# Three helices against a PIN domain: an account of one design run

## The surface being covered

The target is a PIN domain-containing protein from Rhizobiaceae; many PIN domains are nucleases. The binder covers a surface with two characters. One part is helical, greasy in places and edged with acid. The other is made of loops rich in proline and glycine.

Target sequence: MQANFILLDTSVLSEARRSVPHEDVLAFLFQIPPGAVAVAPPVIFELERGAINAGILDQERGRRFSDWVDDLLKTDVHTPAVDAGVKKLLARMSMVPELAGFWRSPDNSSKMRFGCDPEIAAVAIVHGIPIASCDVGDFLRIHRHFPLPGLYSPLDGIWHVEPSHGWHIPELGEPGPDDWRQMIVPIS

The binder is a minibinder of 85 residues, and its mutations are numbered along the starting sequence.

Starting binder: MKELLLEIFKKAKENSEAADIQIRGLKIGLRRVEKGKSSEQIRKKKAMVRYVLFLLAREANIPISSEQVDSFTVEEIKEAIKEVE

Here is the predicted structure of the unmutated complex.
Amino acid sequence: MQANFILLDTSVLSEARRSVPHEDVLAFLFQIPPGAVAVAPPVIFELERGAINAGILDQERGRRFSDWVDDLLKTDVHTPAVDAGVKKLLARMSMVPELAGFWRSPDNSSKMRFGCDPEIAAVAIVHGIPIASCDVGDFLRIHRHFPLPGLYSPLDGIWHVEPSHGWHIPELGEPGPDDWRQMIVPIS
Amino acid sequence: MKELLLEIFKKAKENSEAADIQIRGLKIGLRRVEKGKSSEQIRKKKAMVRYVLFLLAREANIPISSEQVDSFTVEEIKEAIKEVE
């Protein structure tokens, strides 16, 4: 039996701590049962980098965001590994000309890109875990070259890439003591 | 059982910064139950409402049973929400 996880990207997870989250995303977050959430290491990188950036202007706010990331990792979320298979797939992605913009600006800027969408996708593909994202465009670009195991947008309620037959979300039960839903809390 | 719901909501708001967002989640879930077009949609949204009620009770430090949660009517929940908004 295949594990029934959904991998939340940074755009979805950021809504869990917003003061006024998008209504459809908030509903989606409350509907995911305990033990079904996966958080990929590149998402953790993006969340922590965002916390550090927030701390440049407001040190206390930056610390609260970083503490939130630490607390998320103490919950029942699953963290799929960035193993050798993931890195080999990521290397293949980096050699596709249509995807080159994920690593370098096409205008000959020396500016490096720090977006993690290819690595998030590689984790999803290698581990067979569908992705939930509010920003499906970049993942769809990757999907054209490297088929994703699924891509859901809570903003429109649509599977832009349908998950495999037999994949399903477990039934929503009562909250446990380390239920990740405790992380649905505004940070002002 | 409206009195119990009010106690839960008031204590949760006193105890936790998460209570207001959980109550907002209840509102969203109830609205979607009323607009559900299939048995599956309705079942999923009822499960969400049930789950958020347990979260609120945890925030309130008021233990409740599955029987108590299942006994709350949609109308009782909606009335209690309006009283704490």

On the target, the helical part runs from Glu23 to Gln31 and includes Leu26, Ala27 and Phe30, with Arg181 on another helix. The loops contribute Val20 to His22, then Glu171 to Gly176, Asp179, and Ile184 to Pro186. Binder helices 2 and 3 supply most of the contacts, and helix 4 adds one at Glu174.

Models generated the structures, and the binding effects were predicted by scoring those modelled interfaces; nothing was measured. In each round, one mutation was made to the best design so far, the baseline.

## Between Phe30 and Pro175

Round 1 tested L55Y, on binder helix 3. With this mutation, the baseline's complex with the target was predicted to form far less readily, so the baseline stayed as it was. Leu55 had packed against target Phe30 and Pro175. Tyr55 lost both and rested on target Gln182 instead. Tyrosine is larger than leucine and carries a polar hydroxyl, which probably suited this greasy spot poorly.

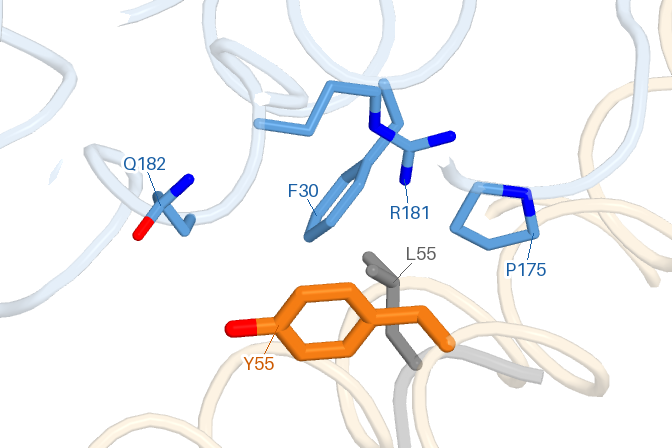
Close-up of L55Y, with the old side chain in gray, the new one in orange and target residues Phe30, Pro175, Arg181 and Gln182 in blue. Only one of the repeated predictions is pictured each time, with dashes for its possible hydrogen bonds; the discussion ignores those that don't recur across predictions.

## Helix 2 over Pro21 and Glu23

Round 2 tested I21Q, on binder helix 2. Swapped into the baseline, the change was predicted to impair binding badly, and it was dropped. Ile21 had packed among target Pro21, Leu26, Ile184 and Pro186. The model found no dependable placement for the glutamine variant, so its new contacts cannot be read. A likely reason for the loss is that a polar amide replaced a greasy side chain in greasy surroundings.

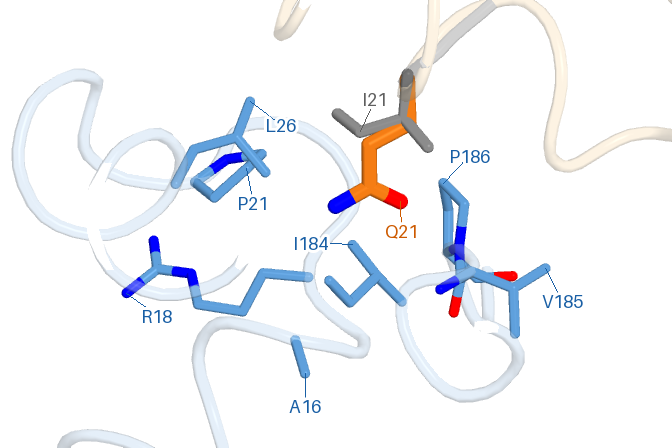
I21Q laid onto the earlier design's pose, near target residues Pro21, Leu26, Ile184 and Pro186.

Round 3 tested R31H, further along helix 2. In this variant, the interaction with the target was predicted to be weakened, and the baseline was kept. Arg31 had formed a salt bridge with target Glu23, whereas His31 made no lasting contact. Binder Tyr51 picked up packing on target Gly173, but that did not rescue the design. Histidine is shorter and less reliably charged than arginine, which may be why it lost the acid.

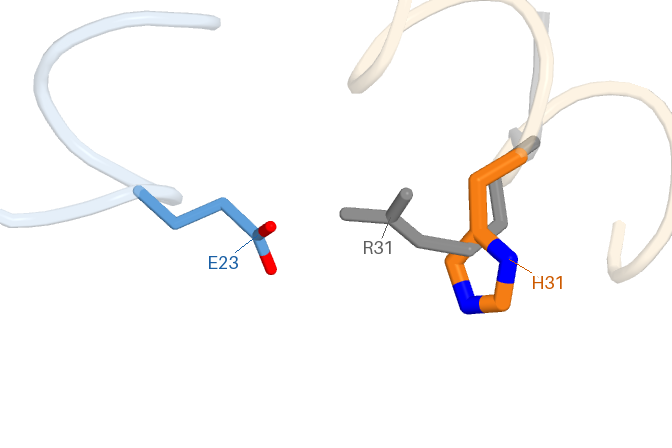
Close-up of R31H beside target residue Glu23.

## Around Phe30

Round 4 tested V52I, on helix 3. The predicted affinity improved, and Ile52 was carried forward into a new baseline. Val52 had packed on target Phe30, and Ile52 did the same. Isoleucine is slightly larger and just as greasy, so it may simply cover more of the phenylalanine ring.

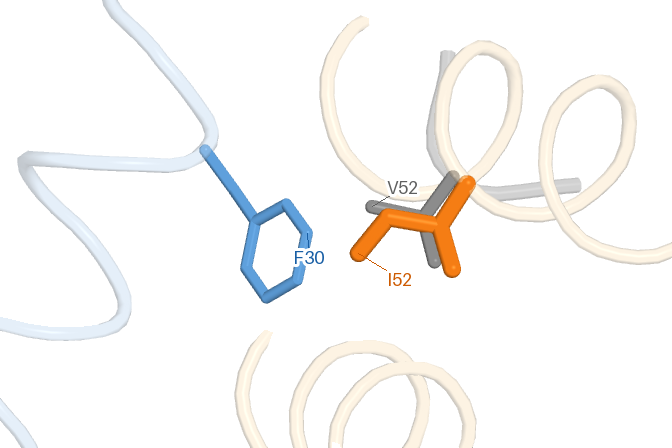
Close-up of V52I against target residue Phe30.

Round 5 tested Q22H, on helix 2. A large loss of affinity was predicted, and the new baseline stood. Gln22 had packed on target Phe30. His22 kept that contact and added a hydrogen bond to the backbone of target Ile184. Elsewhere, though, binder Tyr51 lost its packing on target Leu172, Leu55 came away from Phe30, and Arg58 lost its hydrogen bond to the backbone of Pro175. The local contacts alone would not foretell the result; the losses on helix 3 suggest that the ring disturbed how the binder sat.

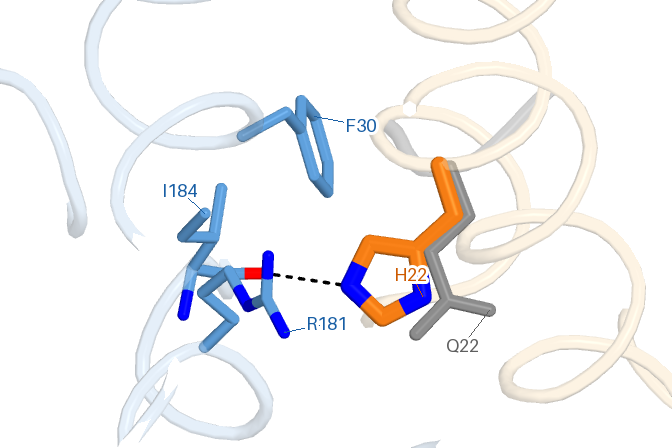
Close-up of Q22H with target residues Phe30, Arg181 and Ile184.

## Helix 2 over Leu26 and its acidic neighbors

Round 6 tested R24E, on helix 2. With this mutation, the complex was expected to form less readily, and the change was not kept. Arg24 had made a hydrogen bond to the backbone of target Pro21 and packed on target Leu26. Glu24 lost the hydrogen bond and kept only a faint touch on Leu26, although binder Ile28 now reached that leucine. Reversing the charge close to target Glu23 probably added repulsion.

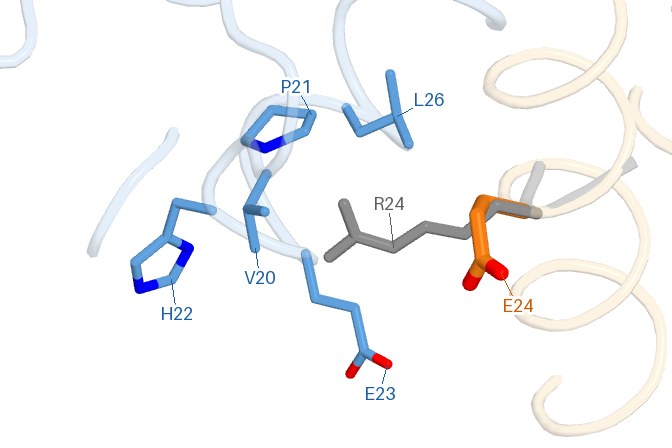
Close-up of R24E near target residues Pro21, Glu23 and Leu26.

Round 7 tested I28H, one turn further along the same helix. Put into the baseline, it was predicted to impair binding severely, so Ile28 stayed. Ile28 had packed on target Glu23, presumably against the greasy part of that side chain. The model gave no trustworthy placement for the histidine variant, so there are no new contacts to compare. Histidine is more polar than isoleucine, and that may have counted against it here.

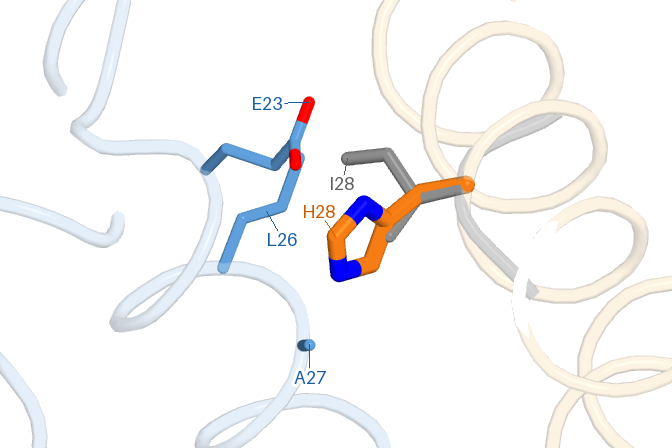
I28H laid onto the earlier design's pose, near target residues Glu23, Leu26 and Ala27.

## The loop from Leu172 to Asp179, and Arg181

Round 8 tested Y51S, on helix 3. In this variant, the interaction with the target was predicted to be strengthened, and Ser51 joined the baseline. Tyr51 had packed on target Leu172, Glu174, Pro175 and Arg181, with hydrogen bonds to Asp179 and Arg181. Ser51 kept the packing on Leu172 and a hydrogen bond to Arg181, and gained one to the backbone of Gly173. Binder Ala47 lost its packing on Leu172. On paper the tyrosine did more, so the contacts do not account for the gain. One possibility is that a small polar side chain fits this loop with less crowding.

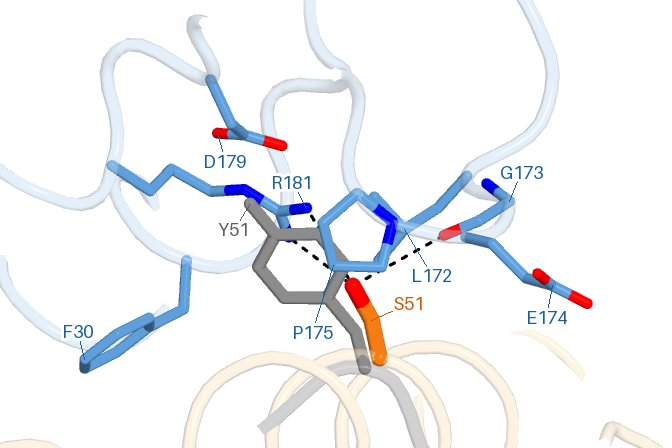
Close-up of Y51S with target residues Leu172, Gly173, Asp179 and Arg181.

## Helix 1, and the helix 3 contact with Gln31

Round 9 tested K10R, on helix 1. The predicted affinity was essentially unaltered, and the baseline went on unchanged. Neither Lys10 nor Arg10 made a lasting contact with the target. Both side chains are also positively charged, so a neutral result is easy to accept.

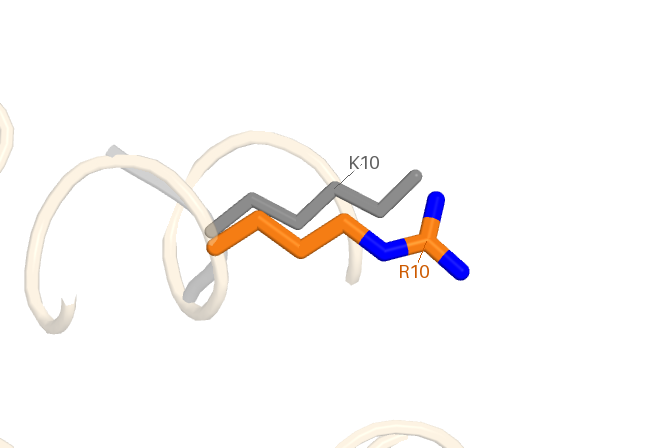
Close-up of K10R, where no target residue lies close enough to be drawn.

Round 10 tested K45N, on helix 3. A gain in affinity was predicted, and Asn45 entered the baseline. Lys45 had both packed on target Gln31 and formed a hydrogen bond with it. Asn45 kept the hydrogen bond but not the packing. The contacts therefore do not show why the design improved. Asparagine is shorter and uncharged, and it may meet the neutral glutamine at less cost than a long, flexible lysine.

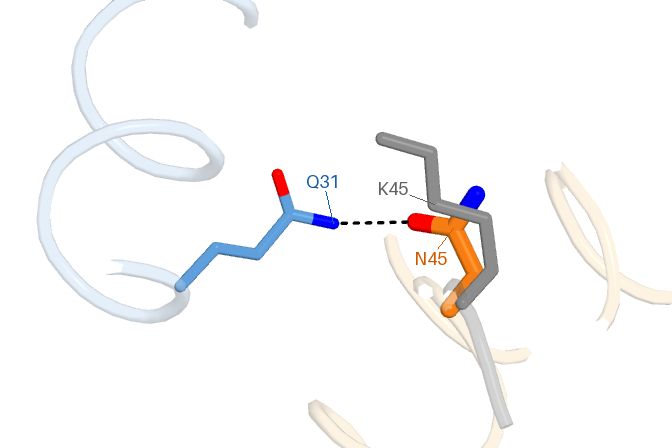
Close-up of K45N beside target residue Gln31.

## The acidic pair, and the binder's margins

Round 11 tested R32A, on helix 2. With this mutation, the complex was predicted to form about as readily as before, and the baseline was retained. Arg32 had made salt bridges with target Glu23 and Asp24, while Ala32 made no lasting contact. Losing such a visible pair of charge contacts without a predicted penalty suggests that they contributed little overall, perhaps because salt bridges at a protein surface compete with water.

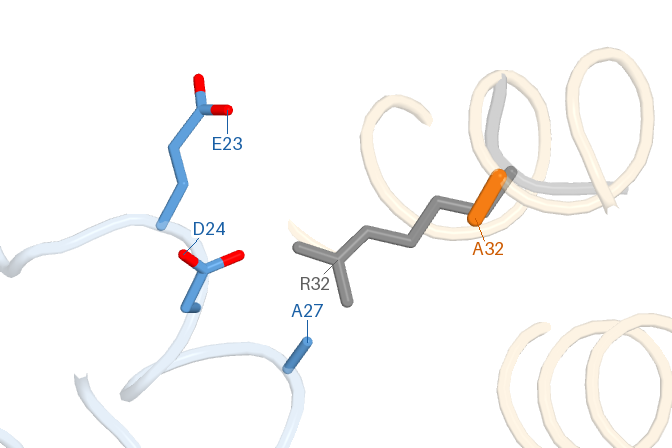
Close-up of R32A near target residues Glu23, Asp24 and Ala27.

Round 12 tested M1G, at the start of the binder chain. Swapped into the baseline, it was not predicted to alter binding, and Met1 remained. Neither residue had a lasting contact with the target, which fits the neutral outcome.

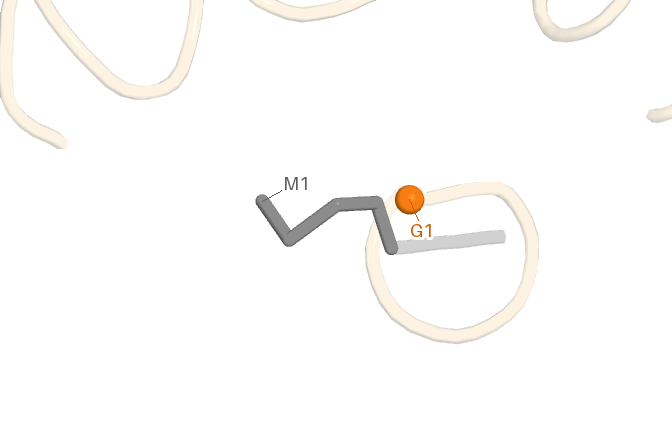
Close-up of M1G, with no target residue near enough to be drawn.

Round 13 tested E17P, in the loop just before helix 2. In this variant, the interaction with the target was predicted to be preserved, and Glu17 stayed in the baseline. Glu17 had only grazed target Val185 and Pro186. Pro17 packed on Val185, as a greasy side chain might, yet this extra contact at the margin brought no predicted benefit.

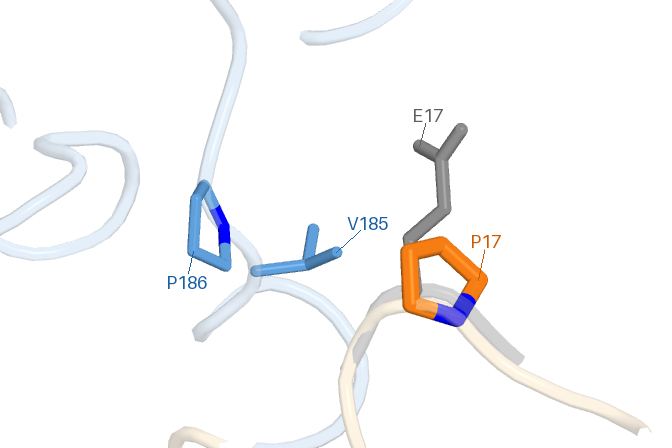
Close-up of E17P with target residues Val185 and Pro186.

## Ile28 and Arg24 revisited

Round 14 tested I28R, a second substitution at this helix 2 position. The predicted affinity was compromised, and Ile28 was kept. Arg28 still packed on target Glu23 and gained a salt bridge with target Asp24. In exchange, binder Arg24 lost its hydrogen bond to the backbone of Pro21, and Arg31 lost its salt bridge with Glu23. A new arginine probably competed with its positively charged neighbors for the same acidic patch.

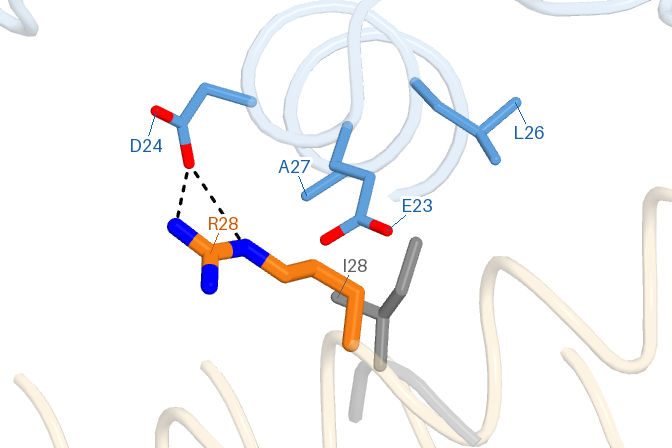
Close-up of I28R near target residues Glu23, Asp24, Leu26 and Ala27.

Round 15 tested R24V, at the position where glutamate had been tried. Parity in affinity was predicted, so Arg24 stayed. Val24 lost the hydrogen bond to the backbone of Pro21 and only brushed against target Leu26, much as Glu24 had. Since the neutral valine was tolerated and the glutamate was not, the negative charge looks like the more probable culprit in the earlier round than the missing arginine contacts.

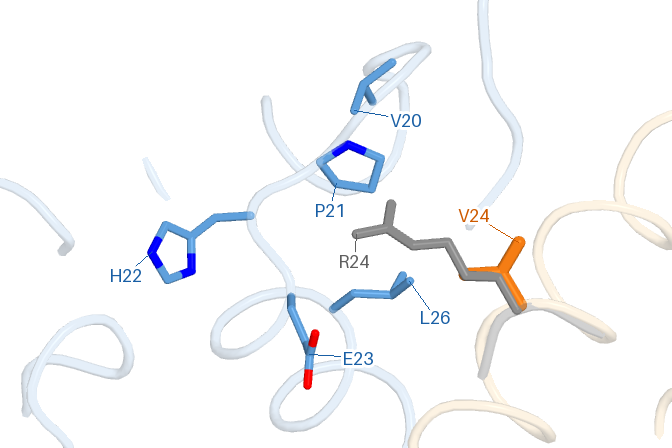
Close-up of R24V near target residues Pro21, Glu23 and Leu26.

## The contacts with Glu174

Round 16 tested S66E, on helix 4. With this mutation, the complex was expected to form about as readily, and Ser66 was retained. Ser66 had made a hydrogen bond with target Glu174. Glu66 packed against that residue instead, bringing two negative charges together, and binder Arg50 lost its salt bridge with Glu174. That looks unfavorable, so the contacts do not explain the neutral result; perhaps this edge is open enough for water to soften the repulsion.

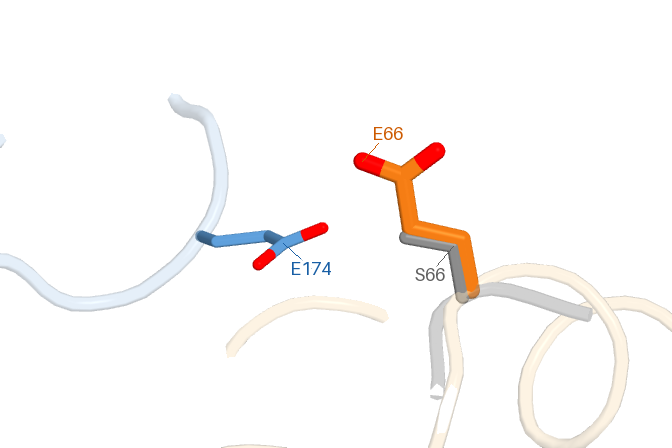
Close-up of S66E beside target residue Glu174.

Round 17 tested R50N, on helix 3. Swapped into the baseline, it was predicted to leave binding unchanged, and Arg50 stayed. Arg50 had formed a salt bridge with target Glu174, and Asn50 made no lasting contact. As at Arg32, a charge contact could go without a predicted cost, which suggests that it was worth little here.

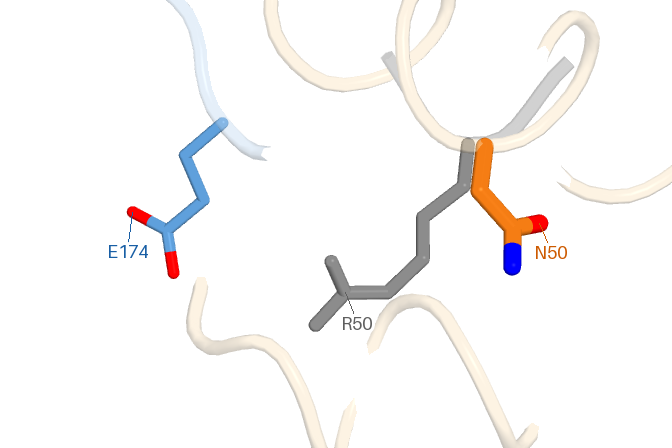
Close-up of R50N beside target residue Glu174.

## Helix 3 against Phe30 once more

Round 18 tested I52F, at the position already changed from valine. In this variant, the interaction with the target was predicted to be greatly weakened, and Ile52 was kept. Phe52 still packed on target Phe30, so that contact does not reveal the problem. The likeliest reason is size: a bulky, flat ring may not fit where the slimmer isoleucine did.

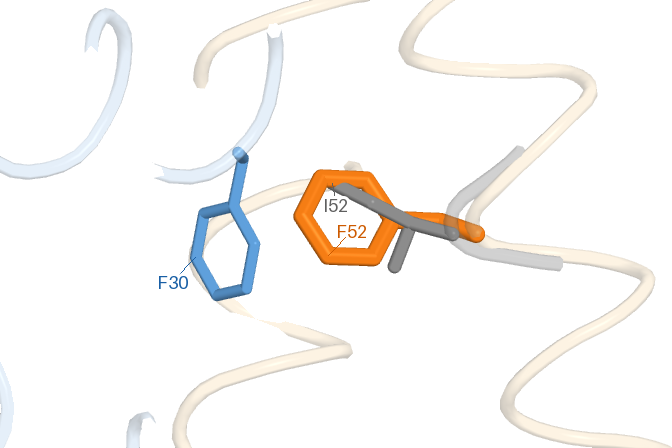
Close-up of I52F against target residue Phe30.

The overall best design was therefore the baseline carrying V52I, Y51S and K45N. It was predicted to bind far better than the starting binder, with a confidently modelled interface.

Final binder: MKELLLEIFKKAKENSEAADIQIRGLKIGLRRVEKGKSSEQIRKNKAMVRSILFLLAREANIPISSEQVDSFTVEEIKEAIKEVE

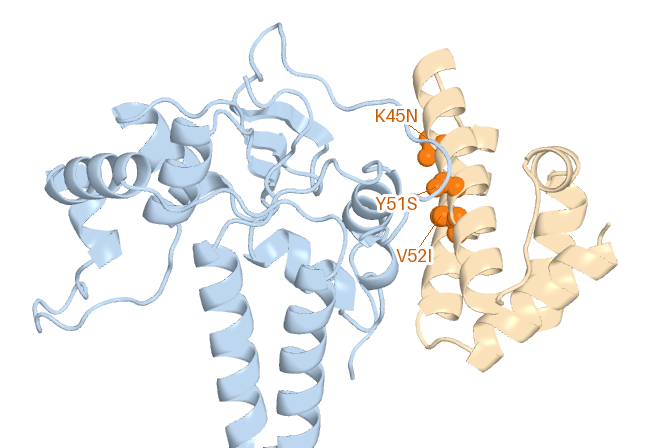
The whole final complex, with the target in pale blue, the binder in pale orange and the side chains that differ from the start as orange spheres.

## What this target wants from a binder

The predictions favor a greasy core on binder helices 2 and 3. Position 21 is best kept aliphatic to sit among target Pro21, Leu26, Ile184 and Pro186, and position 55 is better as leucine than tyrosine between Phe30 and Pro175. Position 52 wants an aliphatic side chain of the right size: isoleucine was favored over valine, and phenylalanine was strongly disfavored. Position 28 also prefers isoleucine, since neither histidine nor arginine was tolerated, even though arginine gained a salt bridge. Gln22 is best left alone, at least in preference to histidine.

Around the target's acidic residues, charge needs a more selective reading. Arg31 appears to matter for Glu23, though only histidine was tried in its place. Arg32 and Arg50 looked dispensable one at a time, which does not show that both could go together. Position 24 tolerated valine but not glutamate, so a negative charge is best avoided there. At position 66, by contrast, glutamate was predicted to be harmless.

Small polar side chains were favored at two helix 3 positions: serine at 51, near Leu172, Gly173 and Arg181, and asparagine at 45, beside Gln31. The contacts do not fully explain either preference. Positions 1, 10 and 17 appear to offer little leverage, at least through the changes tried. The broader lesson is that adding a contact was not enough to improve a design: the predictions seemed to reward side chains that fit their surroundings without disturbing their neighbors.